An arginine on a helix of the target, an OmpA family protein from Gammaproteobacteria, offered a binder both a charged tip and a long aliphatic stem, next to a stretch of leucines and alanines. The starting design was a helical minibinder of 63 residues. All structures and binding effects described here were computed, and none was measured.

Target sequence: MAGLQAGFSAQDLVQALNLMNVYFNTNSNAITADSLEILSRAAEAIKAAPQGTHIEVSGHSDSVGTDQGNLDMSQKRADAVVAKLVELGVQPSSLIAKGYGSSKPIADNATDEGRAKNRRIEFTVQGE

Starting design: MNRKERIRQAMKRLYRRFPPEAPNALFILLALDILDSAEEAGDKETQKQIVDYSEKFIKKILA

This is the structural model for those sequences.
């Protein structure tokens, strides 16, 4: 019945953020130029989020390579996304970065398509 | 006009109802950029997801 008057919720925000594709250079935590434009848009939306919004930026890999190597790279990629968002003006206290390596697959690691889906950055509202 | 284009145009019209730095305006720009990026990538799954979500957002704002 009643509409939302003032703005989007933290859940609205992360639901949209999770539809972004953030790409990295091969075997790197360097964010691609194409991804920087959408991250700039994301930063503006995050800065406009409701007071007290805290977001985890989660890094995920496919299962290729070692568990420790995947954990390390996924952490570095999450760190790079957070660092870029902070550089764009997001408050550091609003964000944490966490790498999960290959421990949380969402698709079949046996296929190229599934592996591409598992190589991702996710956003989650924290501590509400 | 197909559903994707109807929702894109509805989001653009909704955007114009806010000051440019309003939280809802910034959110709309993000959603439109996600849709554009998914189109450039040929990612039909993401296109459907952001269109579905945008429709829900429009409904919440105009309700």
């Amino acid at each position: 019945m009643a509409g939302l008057q003032a703005g989007f919720s933290a859940q609205d925000l992360v639901q949209a953020l999770n539809l972004m594709n953030v790409y990295f250079n091969t075997n790197s935590n360097a964010i691609t130029a194409d991804s920087l434009e959408i991250l700039s848009r994301a930063a503006e939306a995050i800065k406009a989020a409701p007071q007290g919004t805290h977001i985890e930026v989660s890094g995920h890999s496919d299962s290729v390579g070692t568990d420790q190597g995947n954990l390390d790279m996924s952490q570095k990629r999450a760190d790079a996304v957070v660092a870029k968002l902070v550089e764009l003006g997001v408050q550091p206290s609003s964000l944490i970065a966490k790498g999960y390596g290959s421990s949380k697959p969402i698709a079949d690691n046996a296929t190229d398509e599934g592996r591409a889906k598992n190589r991702r950055i996710e956003f989650t509202v924290q501590g509400e | 006009m197909n559903r994707k284009e109807r929702i894109r145009q509805a989001m653009k019209r909704l955007y114009r109802r806010f000051p440019p730095e309003a939280p809802n305006a910034l959110f709309i720009l993000l959603a439109l950029d996600i849709l554009d990026s998914a189109e450039e990538a040929g990612d039909k799954e993401t296109q459907k997801q952001i269109v579905d979500y945008s429709e829900k957002f429009i409904k919440k704002i105009l309700a």

## Variant 1: L29H

L29, on the binder's second helix, rested against that arginine, target R41. L29H left the predicted hold on the target about as it was. The histidine kept the packing and added a hydrogen bond to R41, perhaps too exposed to water to matter. The starting sequence remained the working design.

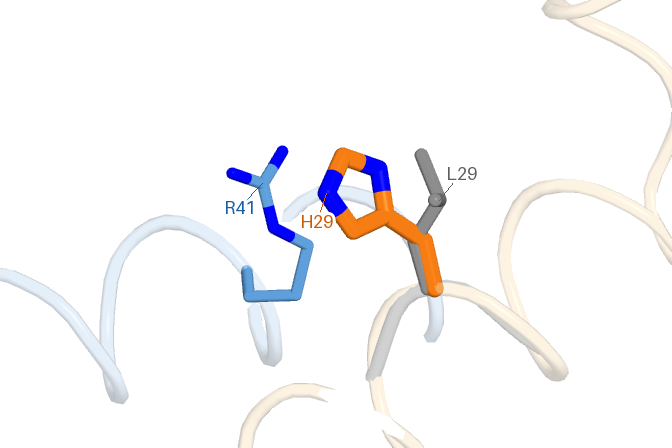
L29H beside target R41, with the old side chain in gray, the new one in orange and target residues in blue. Only one of the repeated predictions is pictured each time, with dashes for its possible hydrogen bonds; the text counts only contacts that most of the models share.

## Variant 2: P23L/Y53S

Binder P23, on the second helix, touched target F8 and A48, while Y53, on the third, lay against target D12 and Q15 and hydrogen-bonded to D12. Carrying P23L/Y53S, the binder formed a far weaker predicted interaction than the working design. No reliable pose emerged. Losing either the proline's rigidity or the aromatic ring could have been responsible.

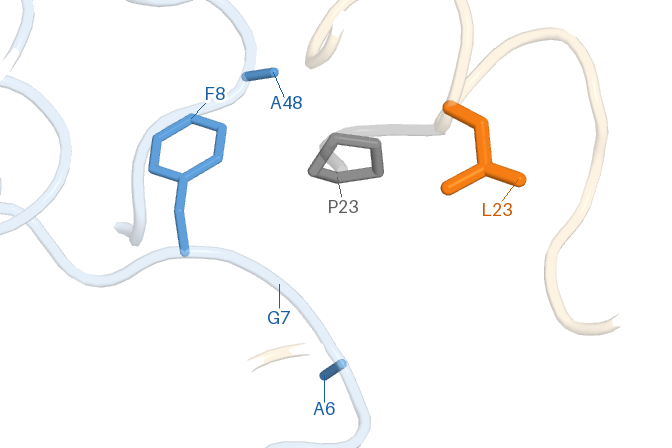
P23L laid onto the earlier design's pose, near target A6, G7, F8 and A48.

## Variant 3: L30M

Binder L30, on the second helix, sat against target R41 and A42. In the L30M variant, modelled recognition of the target was much poorer. Methionine also reached target L17 and A45, but binder E45 lost its salt bridge with target K117. The extra reach may not have repaid the cost of ordering a flexible side chain.

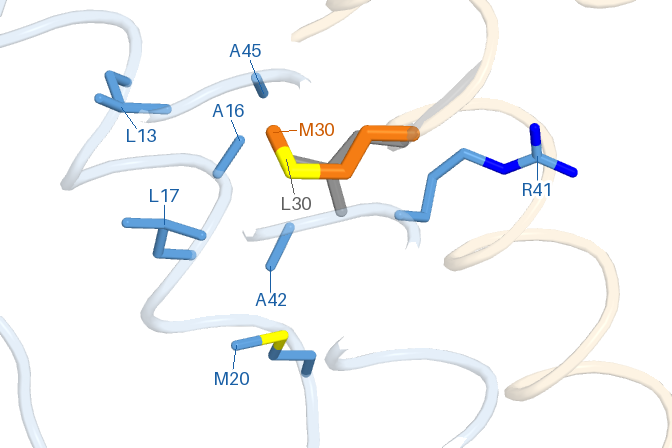
L30M among target L13, A16, L17, M20, R41, A42 and A45.

## Variant 4: I61K

I61, late in the binder's third helix, had no lasting target contact. Carrying I61K, the modelled complex appeared about as stable as the working design. Lysine hydrogen-bonded to the backbone of target A6 and G7, while binder T46 left target L19. Bonds to a possibly mobile loop seemed worth little, and the edit was not kept.

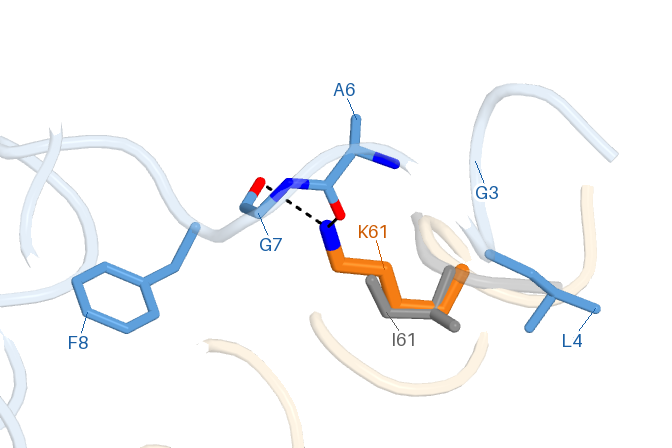
I61K beside target G3, L4, A6, G7 and F8.

## Variant 5: L29D

L29D put an acid where the binder's leucine had leaned on target R41. As I read the prediction, it was a non-event for binding. Aspartate made a salt bridge with R41, while binder P23 and T46 lost touch with target F8 and L19, respectively. The cost of desolvating the charges may have cancelled their attraction. Leucine stayed.

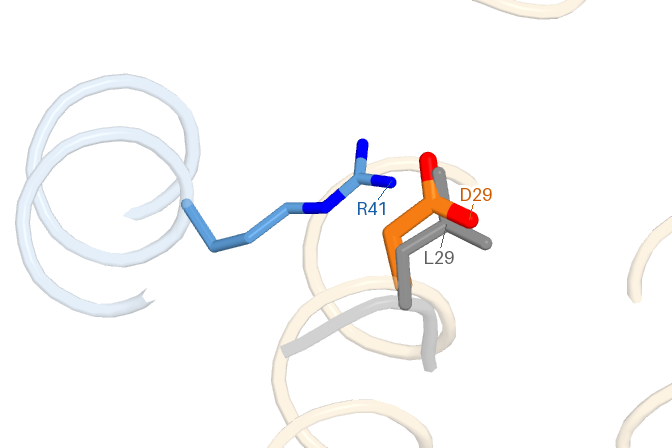
L29D next to target R41.

## Variant 6: I50K

Binder I50, on the third helix, packed against target L19. I50K left the predicted hold far looser than the working design's. The binder could not be placed with confidence, plausibly because a charged group was a poor partner for the leucine.

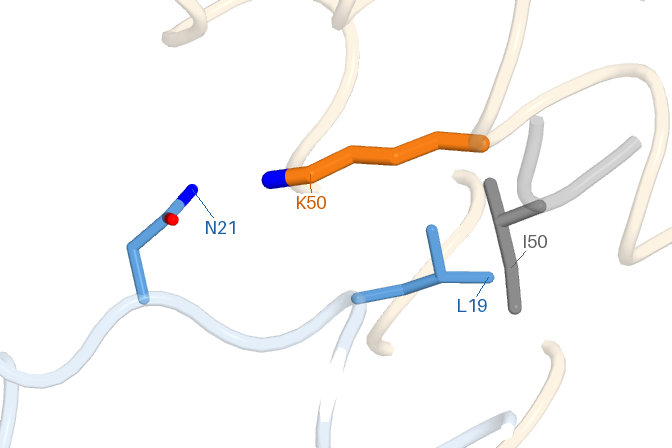
I50K with target L19 and N21.

## Variant 7: D33E/I34E

On the second helix, binder D33 formed a salt bridge with target R41 near the like-charged E37, and binder I34 covered target A16, L19 and M20. Carrying D33E/I34E, the binder was predicted to interact far more weakly. There was no dependable pose. Charge on the nonpolar patch was the likelier culprit, though the edits were not separated.

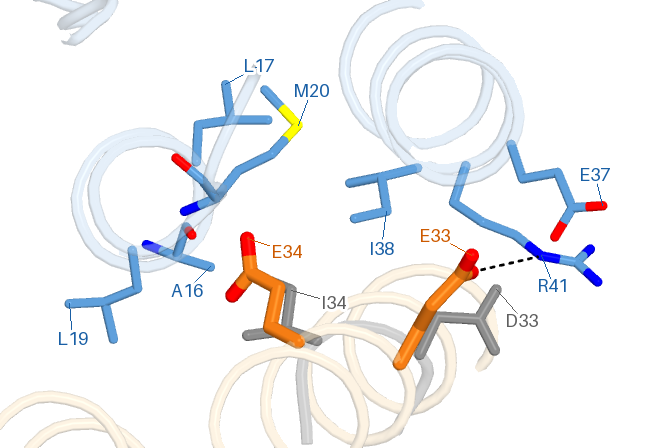
D33E/I34E with target A16, L19, M20, E37, R41 and their neighbours.

## Variant 8: L30V

L30V shortened the binder side chain that met target R41 and A42. In this variant, computed recognition was far poorer than in the working design. The pose was uncertain. Valine probably reached too little of the target, and its branching also suits helices less well.

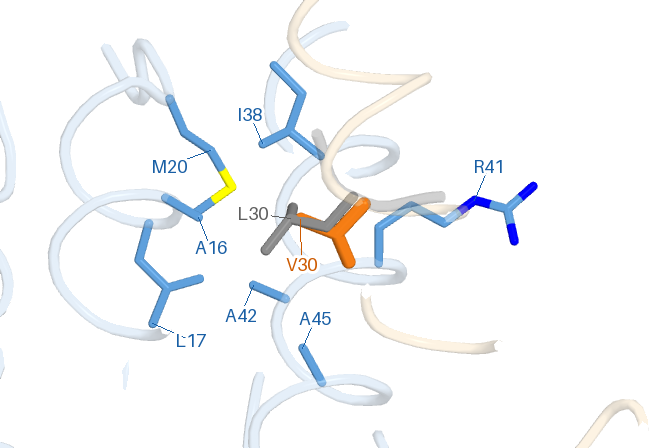
L30V facing target A16, L17, M20, I38, R41, A42 and A45.

## Variant 9: Q49W

Binder Q49, on the third helix, lay against target L19. Carrying Q49W, the modelled complex appeared much less stable. Tryptophan spread over target Q15, A16 and L19, and the pose shifted: binder P23 moved from target F8 to L4, Q5 and A6, while binder F27 lost target D12 and binder I34 lost target M20. The bulky ring likely levered the binder out of place.

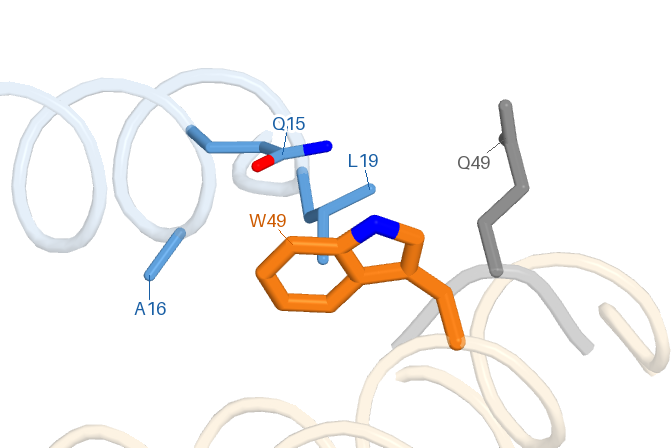
Q49W with target Q15, A16 and L19.

## Variant 10: L29Y/I34V

Binder L29 touched target R41, and binder I34 touched target A16, L19 and M20. To my eye, L29Y/I34V was a large loss for predicted binding. Tyrosine stayed on R41, but valine retained only L19. Contacts with target F8, A42 and K117 were also lost, while others formed along Q5 to G7. Thinner packing at position 34 was a plausible cause, though tyrosine could have contributed.

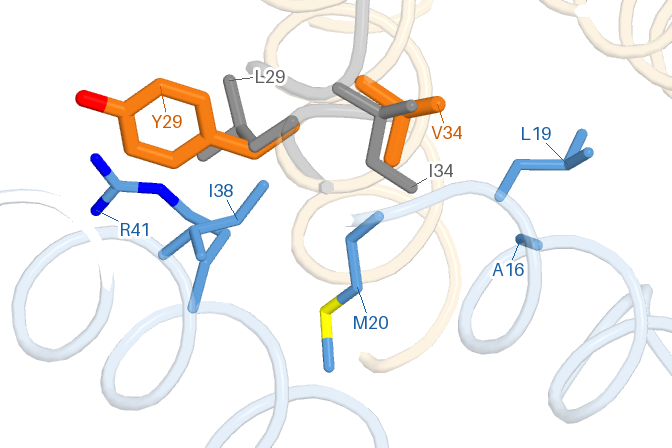
L29Y/I34V with target A16, L19, M20, I38 and R41.

## Variant 11: P23E

Binder P23 nestled against target F8 and A48. P23E left the computed grip much looser. Glutamate touched the same residues, and only the contact of binder F27 with target D12 disappeared, so the contacts explained little. A compact, uncharged ring may have suited this nonpolar spot better.

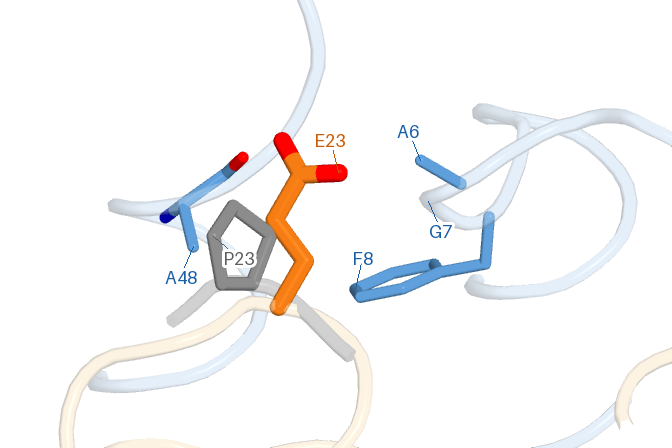
P23E near target A6, G7, F8 and A48.

## Variant 12: S37I/I61Y

Neither S37, on the binder's second helix, nor I61, on its third, consistently touched the target. Carrying S37I/I61Y, the binder formed a far weaker modelled interaction. Isoleucine met target I38 and tyrosine met target G3, while binder T46 left target L19. These changes did not account for the drop.

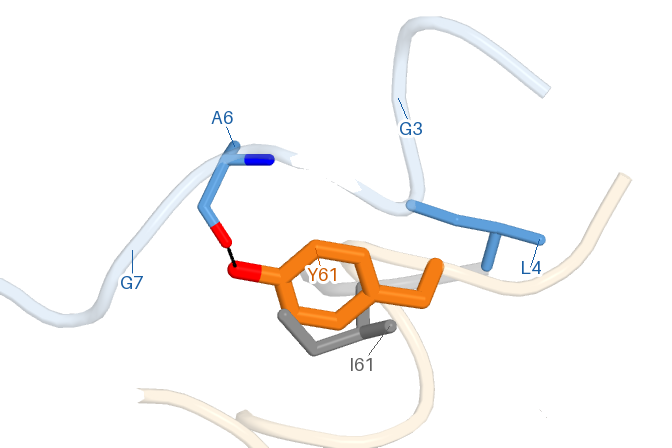
I61Y beside target G3, L4, A6 and G7.

## Variant 13: L30F/D33S

Binder L30 lay on target R41 and A42, and binder D33 paired with R41 close to target E37. In the L30F/D33S variant, predicted recognition improved, and it became the working design.

Phenylalanine spanned target A16, L17, M20, R41, A42 and A45. Serine still touched R41, giving up both the salt bridge and the repulsion from E37. Binder L26, I34 and E45 lost their contacts with target E44, M20 and K117, respectively. A rigid ring probably filled the space between the target's helices better than leucine, methionine or valine, but neither edit was tested alone.

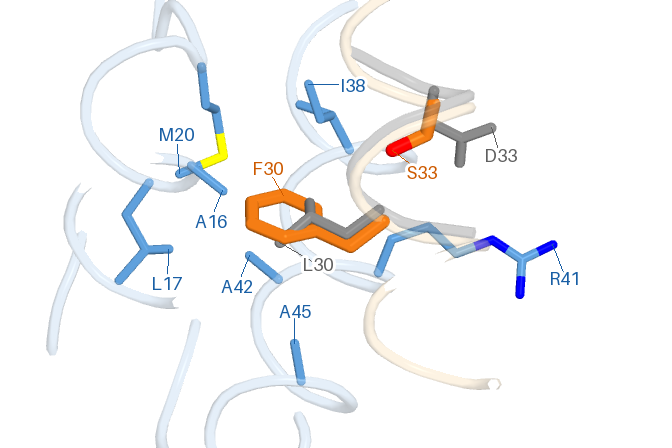
L30F/D33S among target A16, L17, M20, I38, R41, A42 and A45.

## Variant 14: R16G

R16, on the binder's first helix, made no persistent target contact. Carrying R16G, the modelled complex appeared about as stable as the new working design. Glycine made no such contact either, presumably being too far from the interface, and was not adopted.

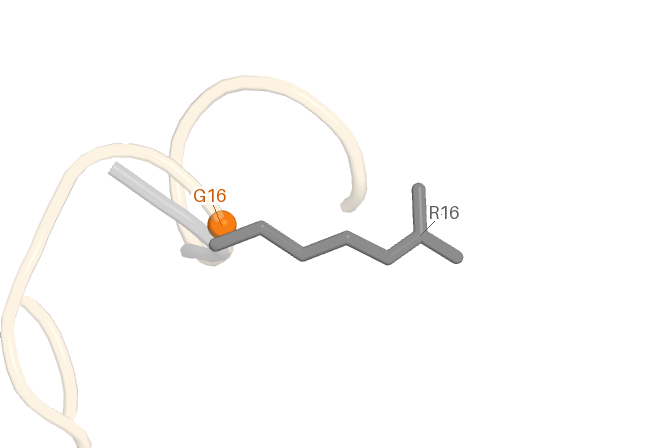
R16G, with no target residue close enough to be drawn.

## Variant 15: F27S/L29K

On the second helix, binder F27 covered target F8, D12 and A16, and binder L29 touched target R41. By my reading, F27S/L29K was a heavy loss for predicted binding. Serine reached only F8, and lysine brought a like charge close to R41. Binder N24 lost its hold on target G7 and F8, although some packing appeared elsewhere. Both the missing ring and the repulsion could have hurt.

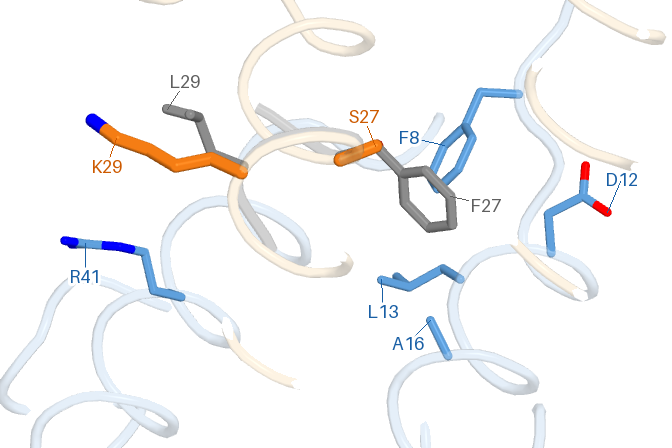
F27S/L29K with target F8, D12, L13, A16 and R41.

## Variant 16: A22P/I34T

Binder A22 sat in a loop without a steady partner, while I34 now touched target A16, L19 and I38. A22P/I34T left the expected hold far looser. No trustworthy pose was obtained. Threonine may have been too small and polar for the patch, or proline may have strained the loop.

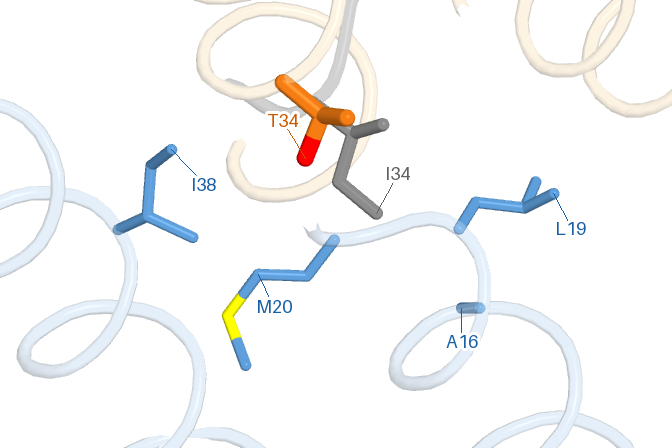
I34T with target A16, L19, M20 and I38.

## Variant 17: Y53F

Binder Y53 lay against target D12 and Q15, hydrogen-bonding to the side chain and backbone of D12. Carrying Y53F, the binder formed a stronger predicted interaction than the working design, and the edit was kept. Phenylalanine gave up the hydrogen bonds, retained the packing and added target A16. Binder F27 and F57 also gained target L13 and F8, respectively. Without the hydroxyl, the ring probably settled more snugly.

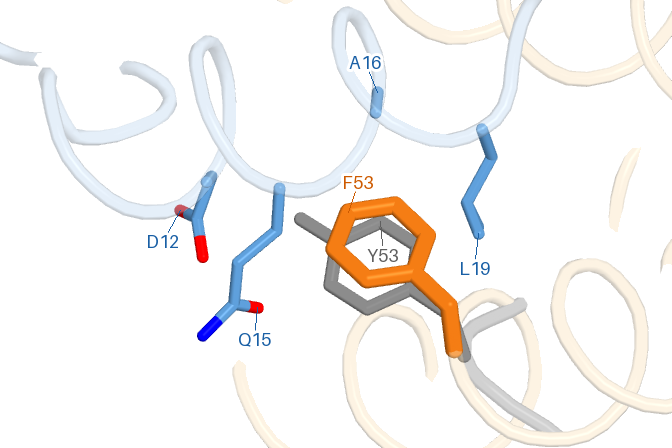
Y53F with target D12, Q15, A16 and L19.

## What the target wants

The best design was L30F/D33S/Y53F, predicted to bind far better than the start through a confidently modelled interface.

Final design: MNRKERIRQAMKRLYRRFPPEAPNALFILFALSILDSAEEAGDKETQKQIVDFSEKFIKKILA

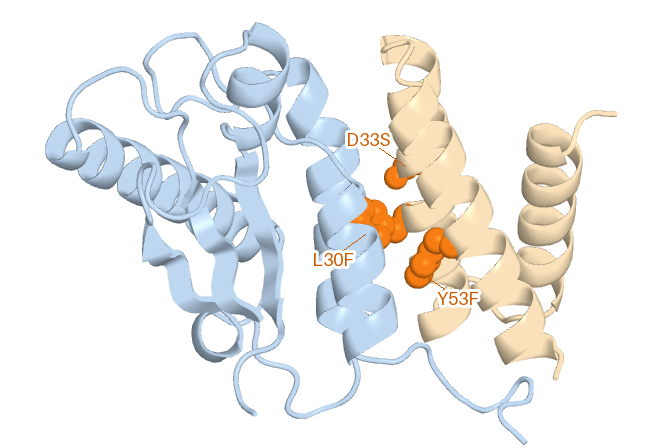
The final complex, with the target in pale blue, the binder in pale orange and side chains that differ from the start as orange spheres.

The predictions favored a well-fitted nonpolar core: binder F27 over target F8, L13 and A16, binder F30 between the target's helices, and binder F53 against target D12, Q15 and A16. They also favored keeping the binder's compact P23 by target F8 and A48, and its I34 and I50 on target L19. Polar pairing with target R41 looked dispensable, since it gained nothing at binder position 29, and a small serine served at 33 alongside F30.

On the binder, the predictions argued against charge at 23 or 50, methionine or valine at 30, and tryptophan at 49. Smaller or polar residues at 27, 34 and 53 also looked unfavorable, though only in paired edits. Added contacts alone were a poor guide to predicted binding, and the shape of the side chain seemed to matter more.